# Mutating a minibinder against an LptE family protein

Our target is an LptE family protein from Spirosomataceae.

Here is its sequence: MIIISCTLITGCKIYSFTGTTLSSELKTITIQNVVMGTAGGPANLTLTFTEKLKEYYQRNTSLKLKPNDADLLLESTIVGYELTPVSATSSDKAALNRLTIRVEVRFVNAKNEEENFEKEFSFYQDFPQEQTLSQVEGSLVPKIIDQLVLNIFTDTAAQW

And here is the binder we start from: SQYSGESFQQYLQQQKLEQFLEPVKDMMETSMKMYKKRVKRAVKETGGDPEALAALAEKFQKSMAYMMRLQLEQYLQ

Modelled complex:
Amino acid sequence: MIIISCTLITGCKIYSFTGTTLSSELKTITIQNVVMGTAGGPANLTLTFTEKLKEYYQRNTSLKLKPNDADLLLESTIVGYELTPVSATSSDKAALNRLTIRVEVRFVNAKNEEENFEKEFSFYQDFPQEQTLSQVEGSLVPKIIDQLVLNIFTDTAAQW
Amino acid sequence: SQYSGESFQQYLQQQKLEQFLEPVKDMMETSMKMYKKRVKRAVKETGGDPEALAALAEKFQKSMAYMMRLQLEQYLQ
Repeated sequence: MIIISCTLITGCKIYSFTGTTLSSELKTITIQNVVMGTAGGPANLTLTFTEKLKEYYQRNTSLKLKPNDADLLLESTIVGYELTPVSATSSDKAALNRLTIRVEVRFVNAKNEEENFEKEFSFYQDFPQEQTLSQVEGSLVPKIIDQLVLNIFTDTAAQW
Repeated sequence: SQYSGESFQQYLQQQKLEQFLEPVKDMMETSMKMYKKRVKRAVKETGGDPEALAALAEKFQKSMAYMMRLQLEQYLQ
């Protein structure tokens, strides 16, 4: 038990420096522009999401971006942009709204089709009902996108 | 009420924890499914060569450790 725990800690340190353990045979990725598949959201939602996805893969892998015909393909469609009420306590005085973004992702490995998948990712941020969505969108949407990008990345990089 | 502030903070902490644990669980499940597929392919292609299987297990362990670190770092921010 103790020896296994020490090994995992040491292993994490060694590999965090170089990014993911992606196969050396996978050299390129196409990250298609995020598509808006539902109503709602700020006008720049898909552009911001696309830019953060591209930046994250460029920063955390040795993959080169290509407009098409890459070893890997990432396609993302925003399928939900939803505002729902949430009760935080029994008192209702701390009532909240929840902003949720849902994105459907298709990931294609051109070198190993059996490793293709499609999956929905979702994340939310809560805010006080006294605030309007327009007041908070500028701060909450980037936070939601940052976590969605991380979740997509860790799910796609885990294929390696 | 004497608990409204604490209950709200407890709610926020619980939500933050759940929002961390859910993607980590999903990541672990996805990674395990992919690892099983790659083990099956390695057995088929190499006849079950122990060095090939050990290398695959090491890559899986290293990948999981790295992805967990990224999720944990985001959670702790």

Every structure and outcome we discuss is a model's prediction, with no experiment behind it.

## Step 1: Met67Lys

We begin in the binder's second helix. The bottom line on Met67Lys is improved predicted binding. The methionine lies against the target's Phe153, Thr154 and Ala157. Lysine stays against Thr154, hydrogen-bonds to its backbone and reaches Ala158, although a few contacts along the binder's first helix drop away. Perhaps this spot suits a long side chain with a polar tip. This variant becomes the parent sequence, the one we build on.

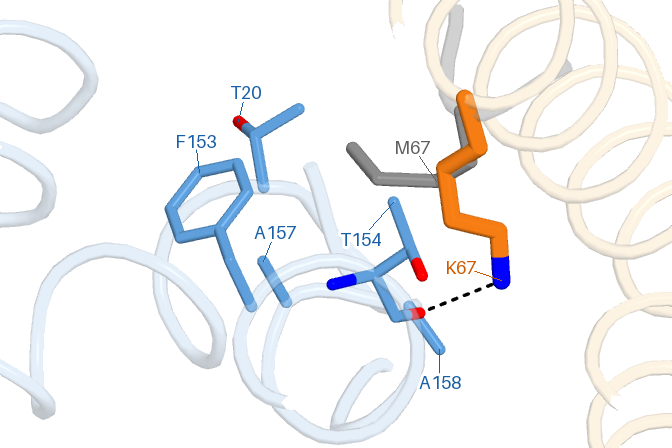
Met67Lys, with the old side chain in gray, the new one in orange, and target residues including Phe153, Thr154 and Ala158 in blue. Dashes in these pictures mark polar contacts in a single prediction; a bond that most other predictions lack is treated as absent in the text.

## Step 2: Leu70Phe

For the Leu70Phe variant, predicted affinity falls relative to the parent sequence. Leucine, one turn further along the helix, rests on the target's Leu150 and Phe153. Phenylalanine keeps Phe153 but trades Leu150 for Tyr56 and Asn60, and the binder shifts on the target. The ring may be too bulky to sit where leucine does, so we keep Leu70.

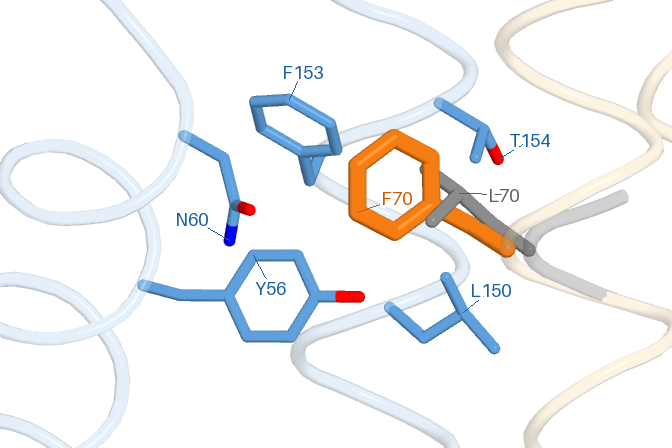
Leu70Phe among the target's Tyr56, Asn60, Leu150 and Phe153.

## Step 3: Tyr11Phe+Gln19Met

Variant Tyr11Phe+Gln19Met, modelled against the target, shows no real change in affinity. Both mutations sit in the first helix. Without its hydroxyl, residue 11 loses a hydrogen bond to the target's Asp126, but it keeps Ala88 and Leu96 and adds Val86 and Ser87. Methionine at 19 still covers the target's Phe123 and Tyr124, without glutamine's bond to the Tyr124 backbone. Added packing may offset the lost bonds. Neither mutation goes forward.

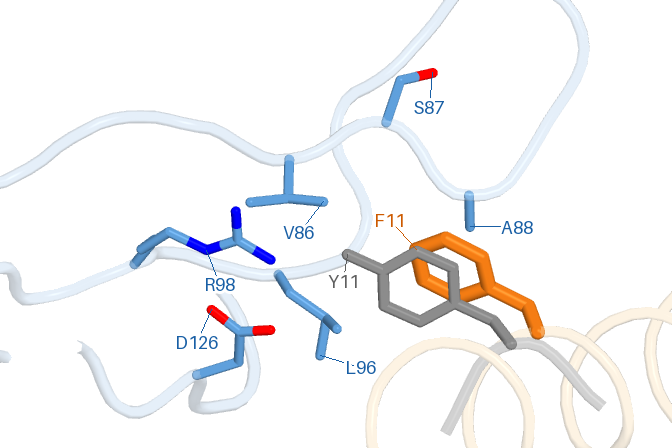
Tyr11Phe near the target's Val86, Ser87, Ala88, Leu96 and Asp126.

## Step 4: Thr30Ser+Lys37Leu

Thr30Ser+Lys37Leu, applied to the first helix, yields a binder predicted to hold the target more tightly. Serine keeps threonine's hydrogen bond to the target's Lys119 and forms another to Asp155, which threonine only leans on. Leucine replaces lysine's bond to the backbone of the target's Glu114 with packing against that residue. Nearby, the binder's Met34 and Arg38 both pick up the target's Gln159.

This stretch of helix may simply seat better, but we cannot credit either mutation alone. Both join Lys67 in the parent sequence.

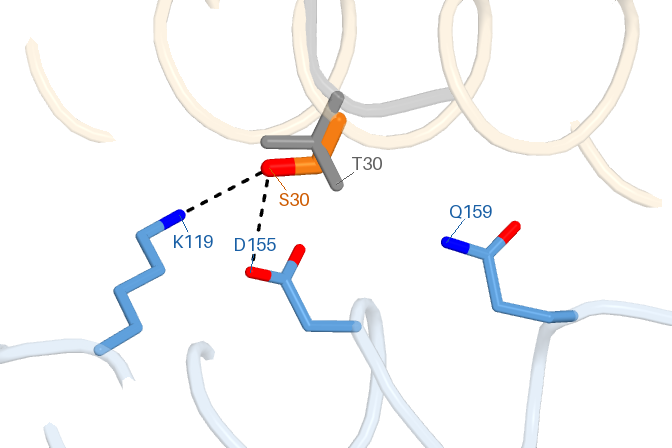
Thr30Ser beside the target's Lys119, Asp155 and Gln159.

## Step 5: Tyr3Leu

The bottom line on Tyr3Leu is that predicted binding is unaffected. In the binder's N-terminal loop, tyrosine only grazes the target's Asp92 and Ala94, while leucine settles against Thr89 and Ala94. Closer packing from a presumably mobile end seems to be worth little, and we keep tyrosine.

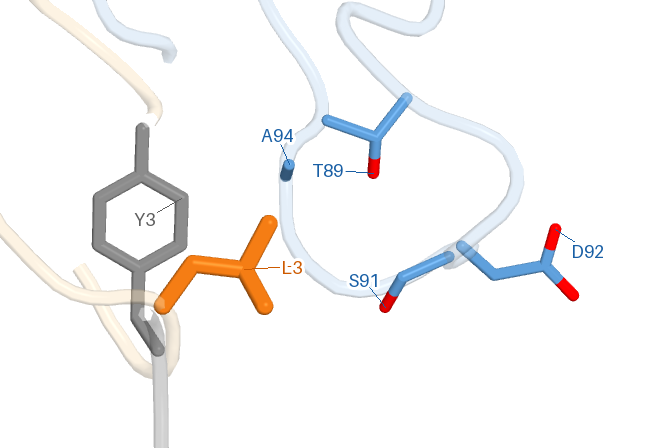
Tyr3Leu with the target's Thr89, Asp92 and Ala94.

## Step 6: Lys59Ser

For the Lys59Ser variant, computed affinity stays level with the parent sequence. Lysine reaches from the second helix to lie against the target's Trp160, which the short serine hardly reaches. Elsewhere, the binder's Arg41 gains a hydrogen bond to the target's Asn112. The lysine contact looks dispensable, but with nothing gained, Lys59 stays.

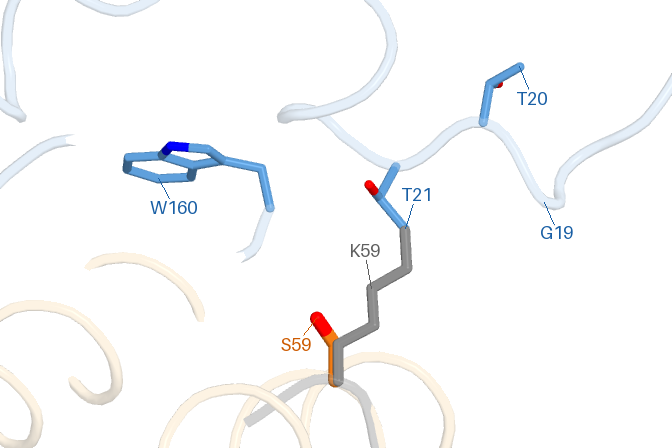
Lys59Ser near the target's Thr21 and Trp160.

## Step 7: Arg38Gln

Variant Arg38Gln comes out with essentially no change in predicted affinity. From the first helix, arginine makes a salt bridge with the target's Glu115, bonds to the Gln159 backbone and lies against Trp160. Glutamine merely brushes all three, and the binder's Leu37 comes off the target's Glu114. You would expect a penalty, and the contacts don't explain its absence. We retain arginine.

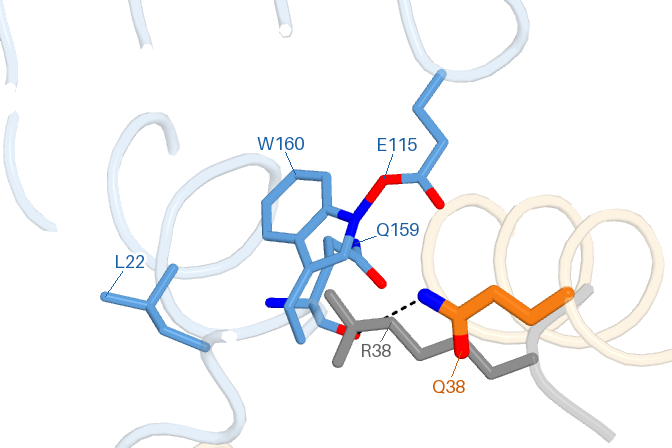
Arg38Gln facing the target's Glu115, Gln159 and Trp160.

## Step 8: Leu56Gly

Leu56Gly, applied to the second helix, yields a binder predicted to match the parent sequence. Removing the side chain all but removes its contact with the target's Trp160, and the binder's Arg38 loses its bond to the target's Gln159 backbone. Glycine also tends to destabilize helices, yet we see no cost. This contact with Trp160 seems optional too, though Leu56 remains.

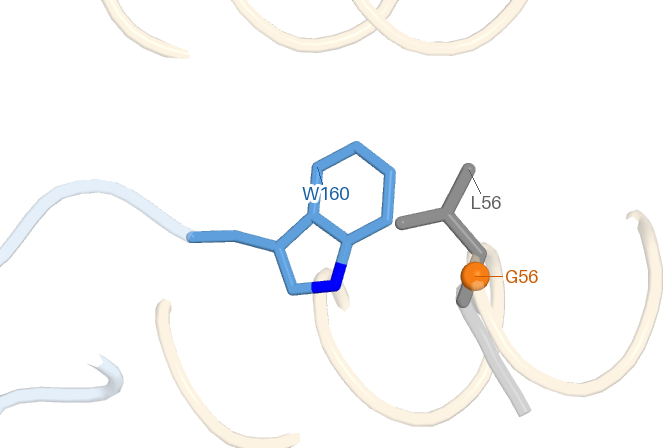
Leu56Gly next to the target's Trp160.

## Step 9: Glu45Asp

For Glu45Asp, the bottom line is unaffected binding in the model. This first-helix position has no stable contact with the target as either residue. We have kept the charge and shortened the side chain by one carbon, which the target probably doesn't feel. The mutation is set aside.

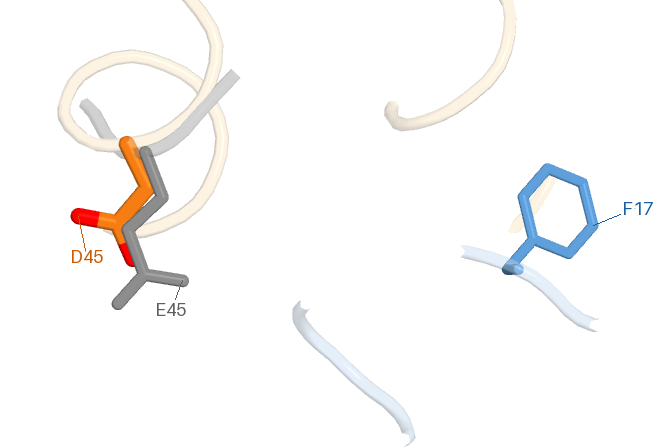
Glu45Asp, shown with the target's Phe17.

## Step 10: Ser31Gln

For the Ser31Gln variant, expected affinity holds level with the parent sequence. Serine, in the first helix, just skims the target's Gln159. The longer glutamine hydrogen-bonds to Trp160 and the Asp155 backbone. But the binder moves, gaining some contacts and losing others, including the bond from its Ser30 to the target's Lys119. These changes may cancel, and we stay with serine.

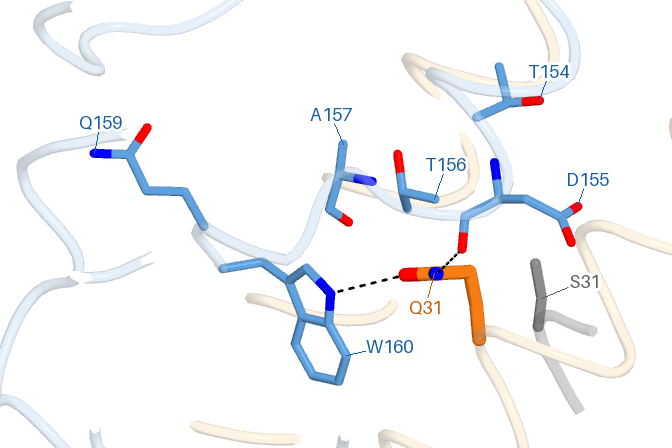
Ser31Gln among the target's Asp155, Gln159 and Trp160.

## Step 11: Arg38Lys

Variant Arg38Lys, modelled against the target, gives about the same affinity. Lysine preserves the salt bridge to the target's Glu115 and the contact with Trp160, but loses the bond to the Gln159 backbone. It is tempting to credit the conserved charge, but remember that neutral glutamine does just as well. The position seems tolerant, and Arg38 stays.

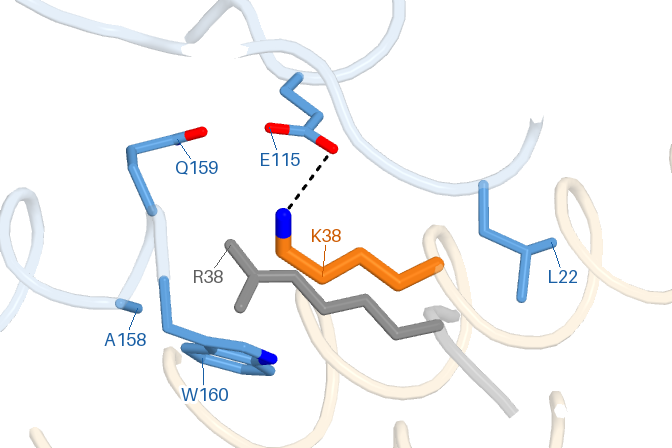
Arg38Lys with the target's Glu115, Gln159 and Trp160.

## Step 12: Gln71Phe

Putting Gln71Phe into the second helix yields a binder computed to be equivalent to the parent sequence. Glutamine hydrogen-bonds to the target's Gln147 and Asn151 and touches Leu150. Phenylalanine gives up both bonds and lies across Leu150 and Thr154, while the binder's Met27 loses its own contact with Thr154. Nonpolar packing apparently stands in for the polar bonds. We keep glutamine.

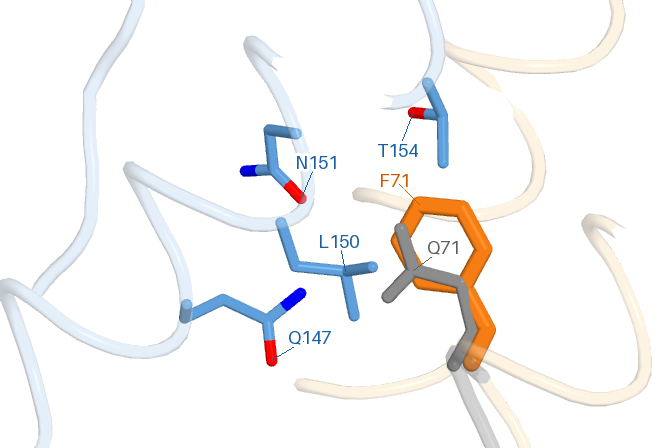
Gln71Phe against the target's Gln147, Leu150, Asn151 and Thr154.

## Step 13: Gln15Glu

The bottom line on Gln15Glu is that predicted binding hardly moves. In the first helix, glutamine hydrogen-bonds to the target's Tyr124 and Asp126. Glutamate keeps Tyr124 and forms a salt bridge with Arg98, but it also puts a negative charge beside Asp126. Attraction and repulsion plausibly balance, and we don't adopt it.

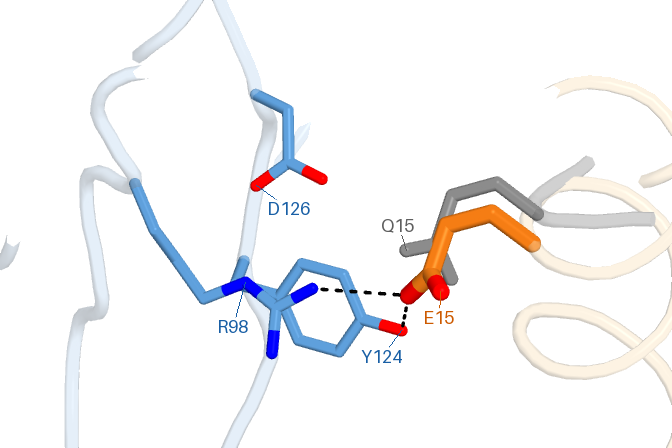
Gln15Glu near the target's Arg98, Tyr124 and Asp126.

## Step 14: Gln74His

With Gln74His, modelled affinity stays level with the parent sequence. Near the end of the second helix, glutamine rests on the target's Leu150. Histidine keeps that contact, adds Asp146 and hydrogen-bonds to Gln147. The extra contacts bring no benefit, perhaps because polar groups here are equally well served by water. Gln74 remains.

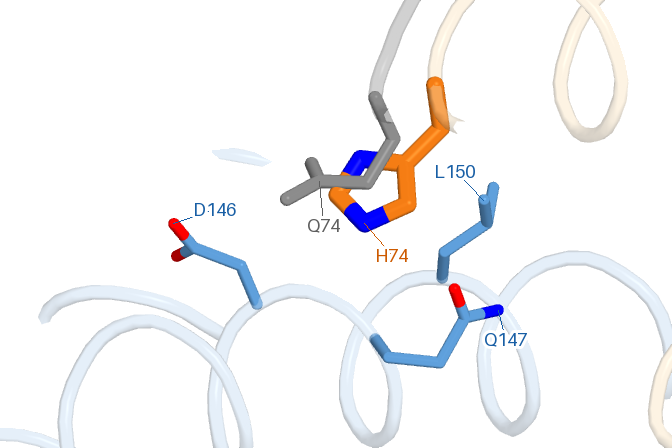
Gln74His beside the target's Asp146, Gln147 and Leu150.

## Step 15: Lys67Gln

Variant Lys67Gln shows no appreciable change in predicted affinity. In the parent sequence, lysine hydrogen-bonds to the target's Gln159 and the Thr154 backbone. Glutamine loses those bonds but still lies against Thr154 and Ala158, and the binder's Ser31 now bonds to the target's Gln159.

So neither lysine's charge nor its particular bonds appear necessary. What lysine and glutamine share, and methionine lacks, is a strongly polar tip. We continue with lysine.

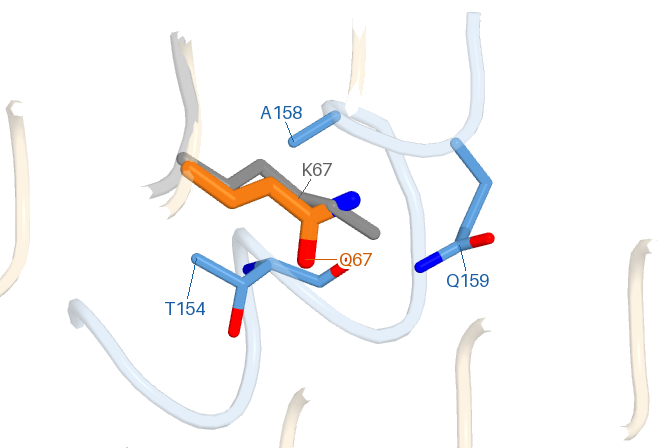
Lys67Gln with the target's Thr154, Ala158 and Gln159.

## Step 16: Arg41His

Arg41His, applied to the first helix, yields a binder expected to equal the parent sequence. Arginine touches the target's Asn112 and forms salt bridges with Glu114 and Glu115. Histidine engages only Glu114, through packing and a hydrogen bond. As at position 38, salt bridges to this acidic patch seem to add little, as is common at protein surfaces. We leave Arg41 in place.

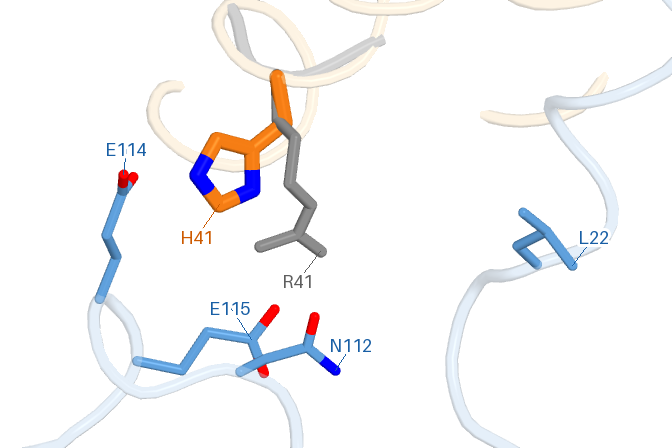
Arg41His near the target's Asn112, Glu114 and Glu115.

## Step 17: Leu37Lys+Gln74Leu

The bottom line on Leu37Lys+Gln74Leu is poorer predicted binding. Restoring lysine at 37 swaps packing against the target's Glu114 for the earlier backbone hydrogen bond. Leucine at 74 keeps the target's Leu150 and puts a nonpolar group against polar Asp146 and Gln147. Meanwhile, the target's Tyr124 loses the binder's Gln15 and gains its Glu22, and the salt bridge from the binder's Asp26 to the target's Lys119 breaks.

Together with step 4, this hints that leucine is preferable at 37, but neither step isolates it. We discard both mutations.

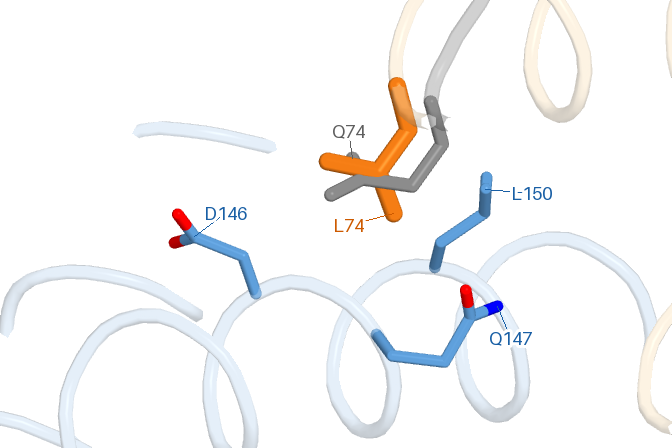
Gln74Leu against the target's Asp146, Gln147 and Leu150.

## Step 18: Ala42Val

For the Ala42Val variant, predicted affinity stays level with the parent sequence. Neither residue makes a lasting contact with the target from this first-helix position, so valine's extra bulk presumably has nothing there to engage. We keep alanine.

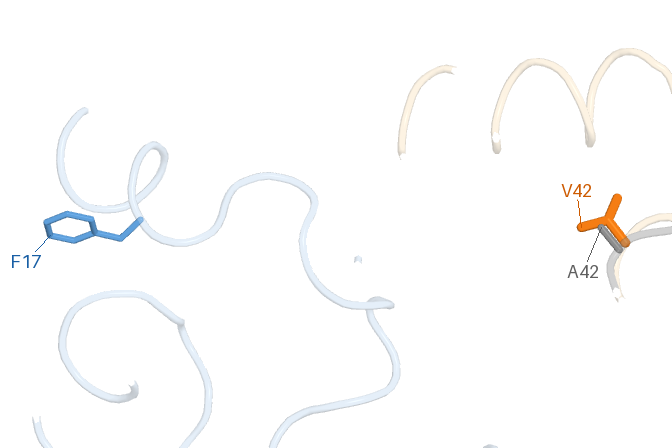
Ala42Val, shown with the target's Phe17.

## What this target wants from a binder

Our best design is the one from step 4, carrying Thr30Ser+Lys37Leu+Met67Lys. It is predicted to bind far better than the starting design, and its interface is modelled with confidence.

Here is its sequence: SQYSGESFQQYLQQQKLEQFLEPVKDMMESSMKMYKLRVKRAVKETGGDPEALAALAEKFQKSMAYKMRLQLEQYLQ

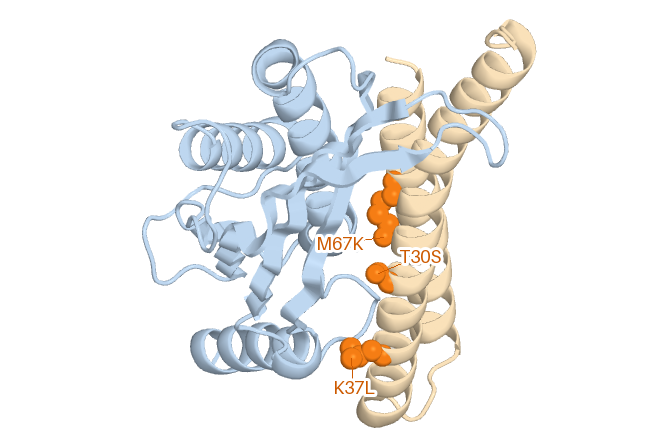
The whole final complex, with the target in pale blue, the binder in pale orange, and the side chains from Thr30Ser+Lys37Leu+Met67Lys as orange spheres.

So what do the predictions favor? On the binder's second helix, they favor a long, polar-tipped side chain at 67, lysine or glutamine, against the target's Thr154 and Ala158. They also favor leucine at 70, on the target's Leu150 and Phe153. On the first helix, they favor serine at 30 and leucine at 37 as a pair, the serine bonding to the target's Lys119 and Asp155 and the leucine lying against Glu114.

The modelled interface also rests on an aromatic ring at binder position 11, over the target's Ala88 and Leu96, and on glutamine or methionine at 19, over its Phe123 and Tyr124. Binder positions 15, 38, 41, 56, 59 and 71 all make contacts, yet each accepts the replacements tried there, and 74 accepts histidine.

As for what to avoid, the predictions go against methionine at 67, phenylalanine at 70, and lysine at 37 combined with leucine at 74. They also give no reason to add a hydrogen bond or salt bridge for its own sake, particularly where it shifts the binder or brings like charges together.